Binder design review: DUF2383 domain-containing protein

Target, the DUF2383 domain-containing protein from Oceanospirillales: MLLSETQAACNDLLELIEESIDLYQDHAAQLPASDRKAQLDRLMEERQQLLEELQQQARQSLGLRPRAADLDMEGLTHLLGQFRSLWQSPEGVALEVMRDQEKAVHDALTKLQQQDEGLPEHLQLSLRKLADHLTAIAPWWRP

Starting minibinder: SELAEIYREIKRLAKEHSDKQPYYIYLEAAVNILIRAAEGRMSPESAARRARKKLEKFKRAVAQ

Predicted complex (target, then binder):
Amino acid sequence: MLLSETQAACNDLLELIEESIDLYQDHAAQLPASDRKAQLDRLMEERQQLLEELQQQARQSLGLRPRAADLDMEGLTHLLGQFRSLWQSPEGVALEVMRDQEKAVHDALTKLQQQDEGLPEHLQLSLRKLADHLTAIAPWWRP
Amino acid sequence: SELAEIYREIKRLAKEHSDKQPYYIYLEAAVNILIRAAEGRMSPESAARRARKKLEKFKRAVAQ
């Protein structure tokens, strides 16, 4: 199915947000407990809620639904477990990966907001919430 | 398929660079991308593009 430029930009944003949440779940749980860590945890819970809201609106307004790939899920899950059992990443490497992903999310949001095609009002409101969230969380990823 | 090729490449890179475990975060990210594609949360085309970028970052990191 061919997607409009707006549909493609929205799909890209949703996928990048999901990837950013996966990275956090995989690598930020090991950060030391602190008031800053608790704030980051709350911001990432907010991101999950925004993702669900955006996904619902994209399905209703733009009709977006990805199809499952035919892949060996059990093999993939096993390989992931092997990496997690072997790995104690230096904080700098983990932060670099998360920063790169945050930039990708920000760029995808910017691209979607620059579309000259009008977006449904509810989607626009949710995108503004996401923009505010990305601004609030940005200091966490600075070197 | 292209995703199956990427899956095999992830395994090959991990085995070939077993002394570069601190950089496995890039391979791990690629595996998560493939898992999302298998769950229908990411299209195969997007997953291939994104996973290949992670493999490129891994390759650069281990080549230095």

Nothing here was measured; all structures and outcomes are computed predictions.

1. In the binder's I25S variant, predicted recognition of the target was about the same. Neither version could be placed reliably on the target, so the comparison said little about this helix 2 position. The starting design remained the running best.

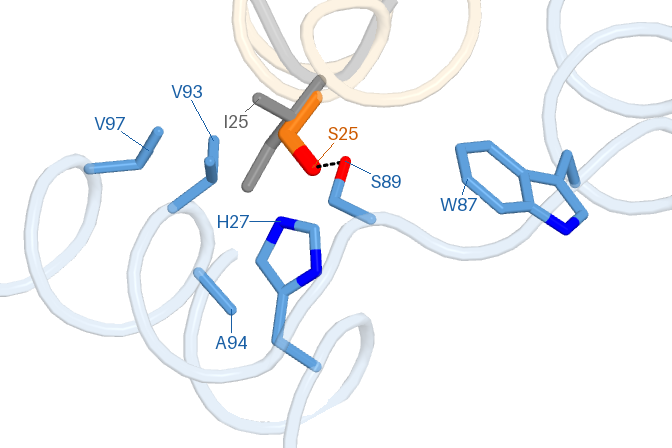
I25S near target H27, W87 and V97, with the old side chain gray, the new one orange and target residues blue. Each close-up shows one of several predicted models, with close polar atoms joined by dashes; only those that persist from model to model count as bonds in the text.

2. Variant A37R/G40A was predicted to be affinity-lowering and was dropped. The mutations lay in helix 2 and the following loop. With the binding mode uncertain before and after, no contacts could explain the decline.

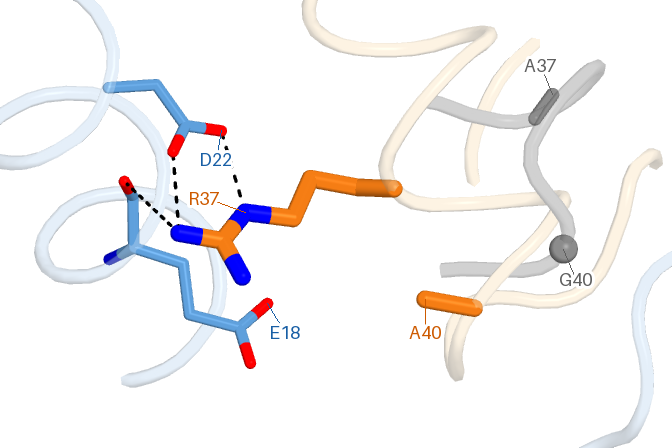
A37R and G40A near target E18 and D22, with the old binder laid onto the new pose.

3. A29V in the binder strengthened modelled binding and was carried forward. The design now had a defined position on the target, with V29 of helix 2 against target E19. The larger nonpolar side chain may have helped seat the helix.

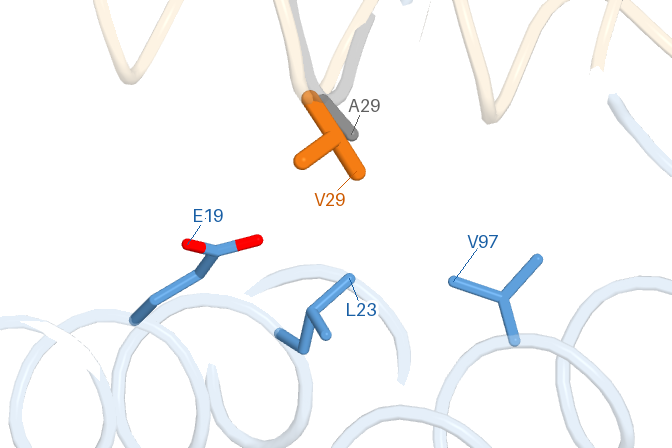
A29V with target E19, L23 and V97.

4. L3I with P44F was strongly unfavorable for predicted binding. In the running best, L3 in helix 1 rested on target L71, and P44 in helix 3 grazed target R67 and A69. The variant had no reliable placement, a loss that could not be assigned to either mutation alone.

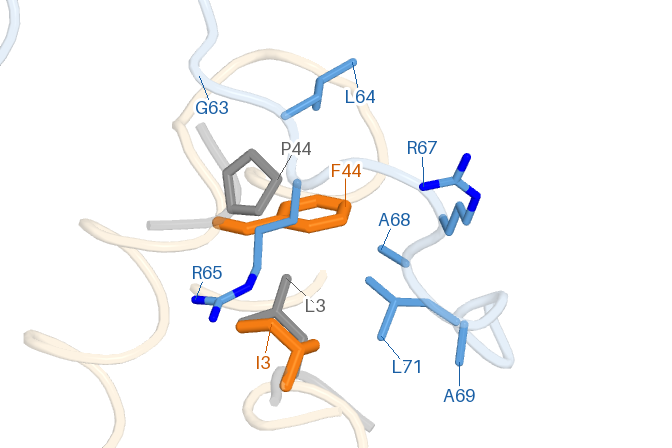
P44F and L3I with target R67, A69 and L71.

5. The V29M variant's predicted affinity rose far above that of the running best, which it replaced. Where valine had met target E19, methionine reached target L23 and V97, probably better partners for a long hydrophobic chain. Binder Q21 also gained a hydrogen bond to the target's L86 backbone, while binder E28 and N32 settled against target D26 and D22, respectively.

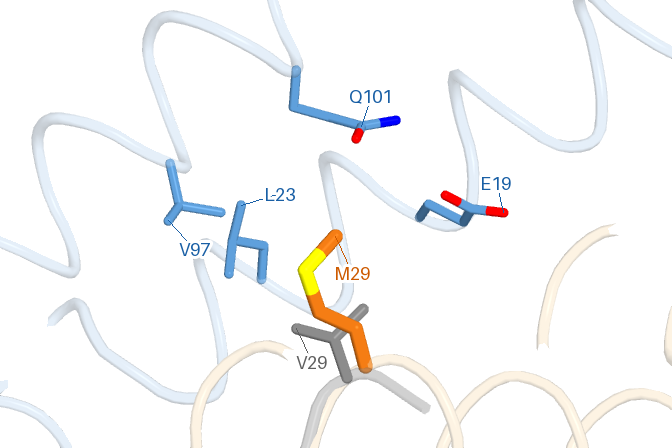
V29M with target E19, L23 and V97.

6. In the Q21K/E28M variant, predicted recognition was better, and both helix 2 mutations were kept. Binder E28 had hydrogen-bonded to target H27 but sat near the negative charge of target D26. M28 lay against target D26, L80, F83, R84 and W87, plausibly replacing repulsion with packing. Binder K21 touched target L86 without the former hydrogen bond, and helix 1 gained contacts with target L79 and F83. Neither mutation was tested alone.

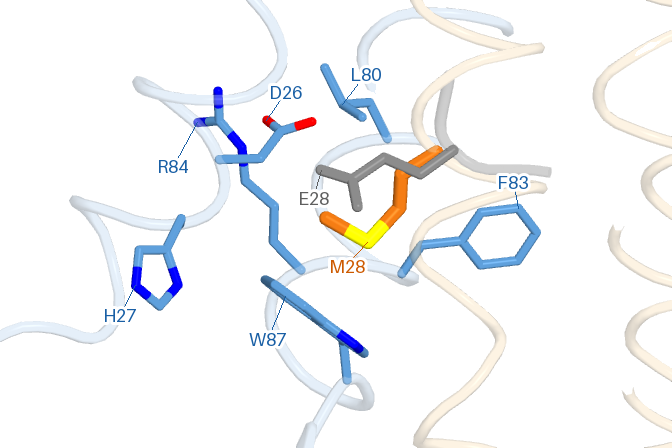
E28M with target D26, H27, F83 and W87.

7. Variant I25K/N32R was computed to be sharply affinity-lowering. Binder K25 lost isoleucine's contact with target L23. On the same helix, R32 exchanged a hydrogen bond to target D26 for salt bridges with target D22 and D26, but approached the like charge of target R84. That repulsion, a lysine in hydrophobic surroundings, or both may have outweighed the bridges.

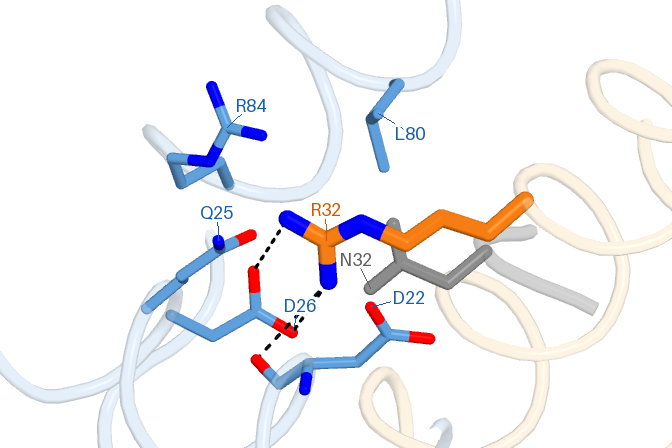
N32R with target D22, D26 and R84.

8. I10M and G40E in the binder greatly weakened predicted binding. I10 in helix 1 had leaned on target F83, and G40 in the loop had skimmed target P66, R67 and A68. The variant could no longer be placed with confidence, leaving each mutation's share unknown.

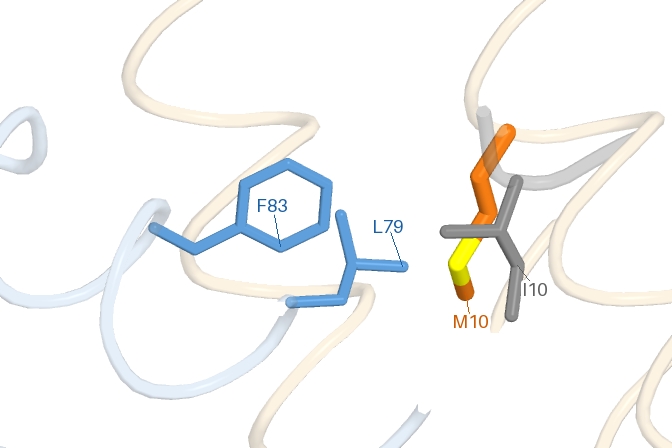
I10M near target L79 and F83, with the variant laid onto the earlier design's pose.

9. I25R with E39D was highly unfavorable for modelled binding. Binder R25 still met target L23, W87 and V97, and D39 at the end of helix 2 still met target M73. However, binder N32 lost its hydrogen bond to target D26, and nearby packing thinned. As with I25K, charge in a hydrophobic patch was a possible cause, though not an isolated one.

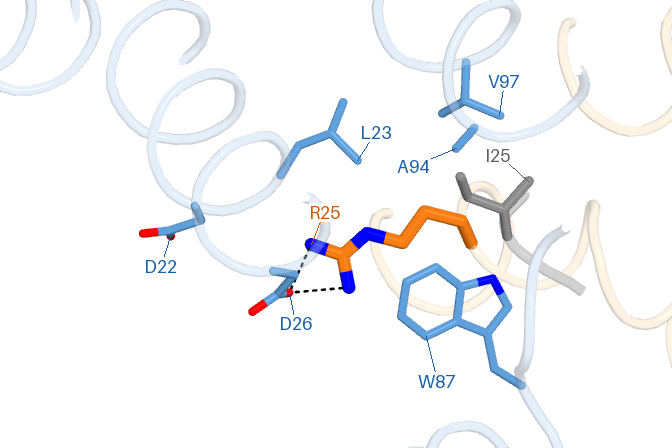
I25R with target L23, W87 and V97.

10. The I10R variant's expected affinity sank below the running best. Arginine touched target L79 as well as F83, but binder K11 and A14 lost their contacts with those residues, and binder Y7 lost its hydrogen bond to target G75. The long, charged chain may have unsettled helix 1.

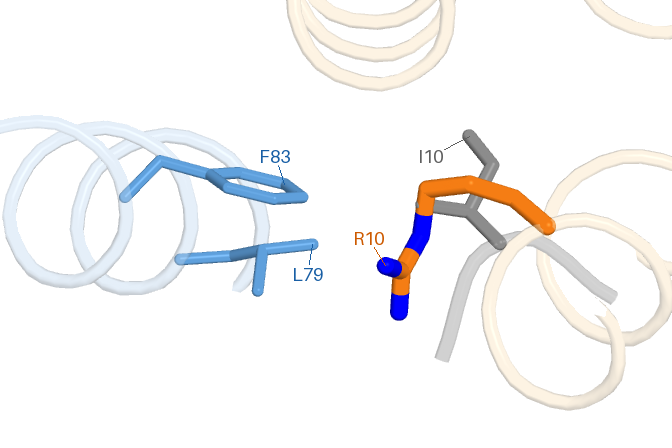
I10R with target L79 and F83.

11. In the Y7V variant, predicted recognition was intact, though the mutation was not adopted. Valine in helix 1 kept contact with target L76 while giving up target L79 and the hydrogen bond to the target's G75 backbone. Those interactions therefore seemed dispensable.

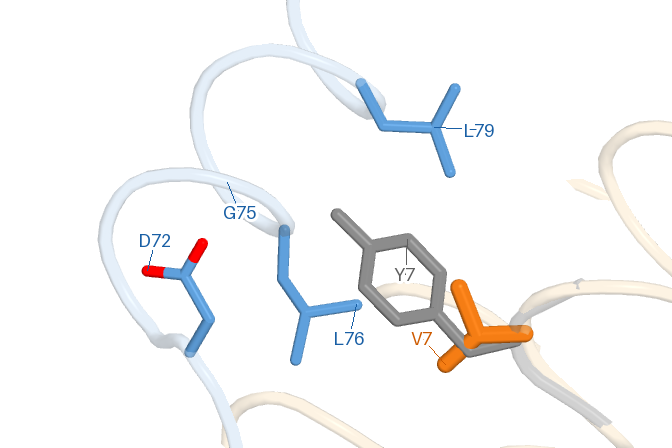
Y7V with target G75, L76 and L79.

12. Variant Y7H/M28D was predicted to be severely affinity-lowering. Binder H7 touched target G75 and L76 without tyrosine's hydrogen bond. Binder D28 formed a salt bridge with target R84, but lost methionine's packing and returned a negative charge beside target D26. The tolerance of Y7V made M28D the likelier cause, without proving it.

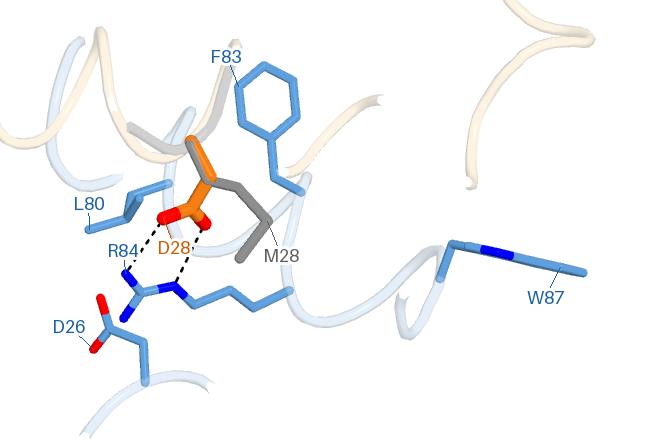
M28D with target D26, F83 and R84.

13. Y24F in the binder left modelled binding about as it was, and the running best stood. The helix 2 ring stayed against target F83 and W87, although both it and binder K21 lost touch with target L86. The hydroxyl apparently contributed little.

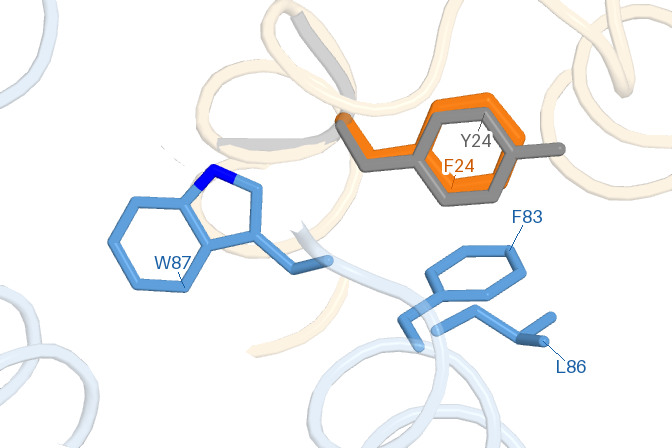
Y24F with target F83, L86 and W87.

14. M28W was very unfavorable for predicted binding. Tryptophan retained most of methionine's partners, trading target R84 for L23, while binder R41 lost a hydrogen bond to target Q55. The contacts did not readily explain so large a drop, though the rigid ring may have shifted the helix.

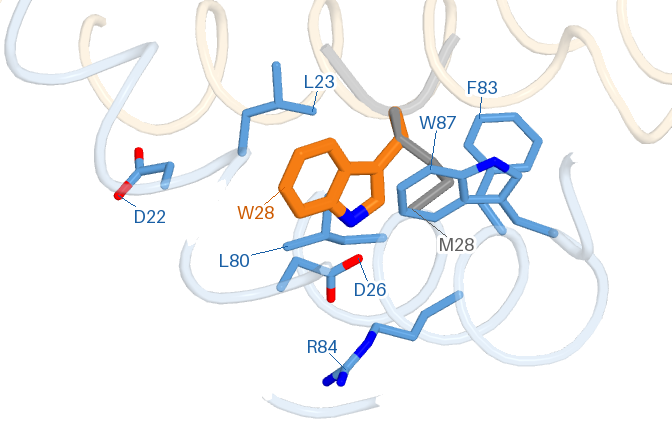
M28W with target L23, D26, F83 and W87.

15. The Y7F variant's computed affinity stayed level with the running best, which was retained. Phenylalanine lay against target G75, L76 and L79 but could not make tyrosine's hydrogen bond, again suggesting that the bond mattered little.

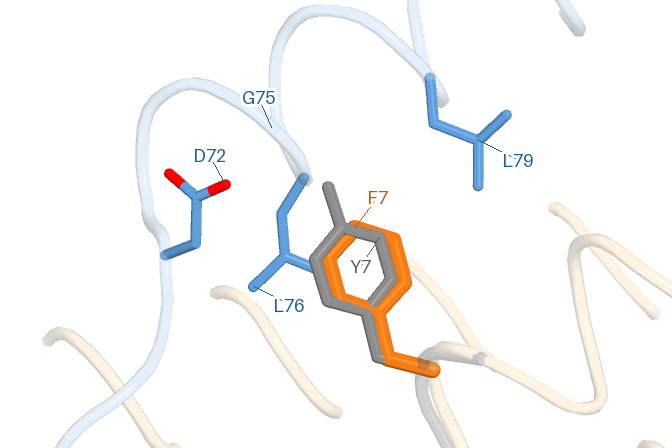
Y7F with target G75, L76 and L79.

16. In the I10Y variant, predicted recognition was much poorer. Isoleucine had fitted against target F83, whereas tyrosine left the binder without a dependable placement. The bulky ring may have fitted badly at the interface or between the binder's own helices.

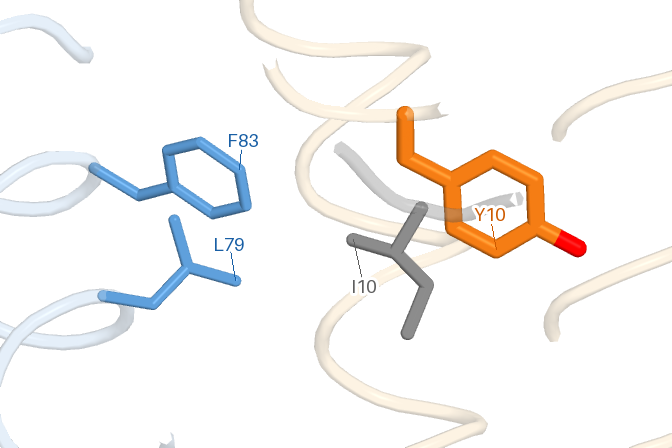
I10Y near target L79 and F83, with the variant laid onto the earlier design's pose.

17. Variant Y24R/L34I was modelled as strongly affinity-lowering. Binder R24 only brushed target F83, L86 and W87, where tyrosine had packed. Farther along helix 2, I34 kept target L76 but lost target L71. Losing the aromatic ring was a plausible cost, but could not be separated from L34I.

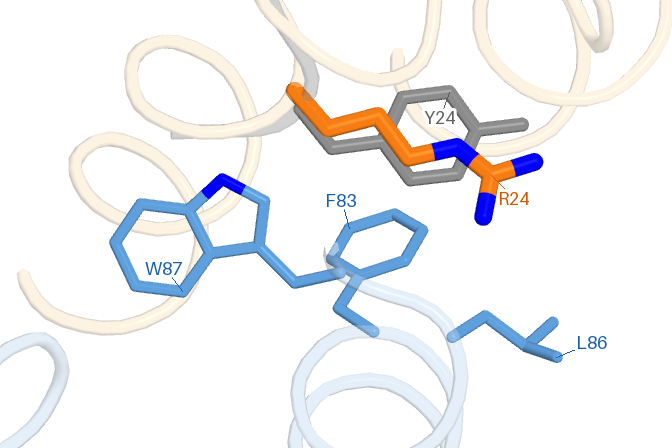
Y24R with target F83, L86 and W87.

18. M28L in the binder weakened predicted binding. Leucine kept target F83, R84 and W87 but no longer reached target D26 or L80. Hydrophobicity alone seemed insufficient, with methionine's longer, unbranched chain spanning the site better.

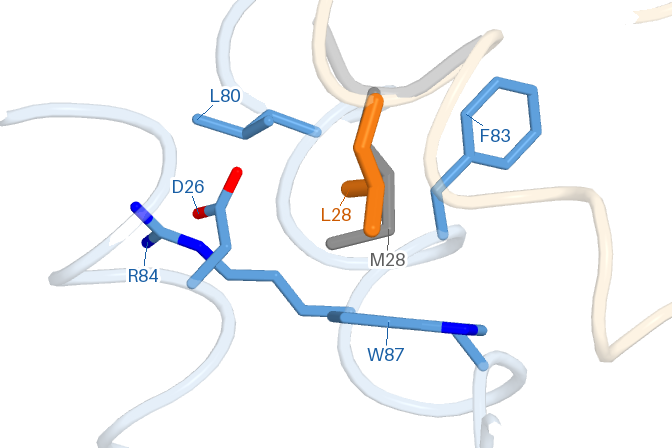
M28L with target D26, L80, F83 and W87.

19. S46D was strongly unfavorable for computed binding. Serine in helix 3 had hydrogen-bonded to target E15. Aspartate put a negative charge beside that same carboxylate, probably turning attraction into repulsion, and binder R41 also lost its packing against target E18.

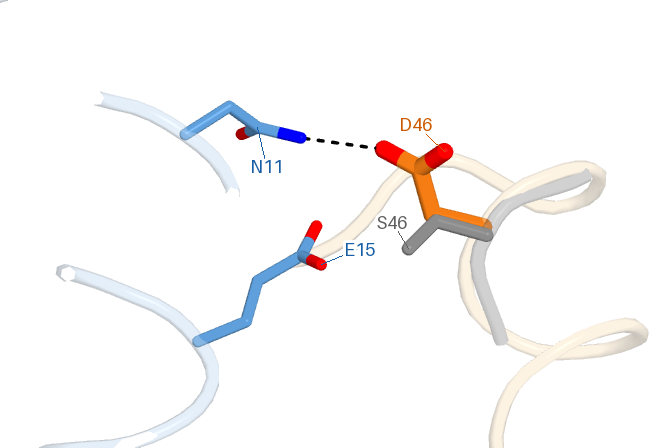
S46D with target N11 and E15.

The best overall was design 6, carrying Q21K, E28M and A29M (by way of valine). It had a confidently modelled interface and was predicted to bind far better than the start.

Final sequence: SELAEIYREIKRLAKEHSDKKPYYIYLMMAVNILIRAAEGRMSPESAARRARKKLEKFKRAVAQ

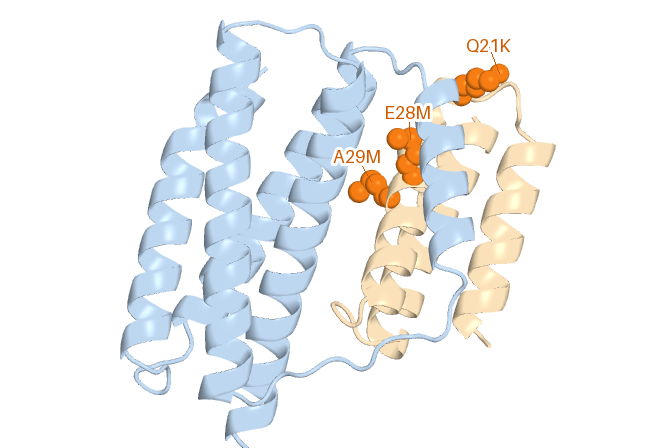
The final complex, with the target pale blue, the binder pale orange and side chains that differ from the start as orange spheres.

The predictions favored a hydrophobic face on binder helix 2 against target L23, L80, F83, W87 and V97. Methionine was the best residue tried at binder positions 28 and 29, apparently for its reach and flexibility. Around them, the models favored an aromatic ring at 24 and isoleucine at 10 and 25, although the evidence against charge at 24 and 25 came from paired mutations. Position 7 accepted tyrosine, phenylalanine or valine. Binder V31, L34 and I35 extended the nonpolar face over target L76, but were not tested individually.

Along the target's acidic stretch from D12 to D26, the favored design offered hydrogen bonds from binder N32 and S46 and salt bridges from binder R36, R41, R50 and K54, though these basic residues were never varied. The predictions argued against acidic side chains beside target E15 or D26, arginine or tyrosine at binder position 10, and leucine or tryptophan at binder position 28. New salt bridges did not rescue designs that also lost hydrophobic packing and brought like charges together.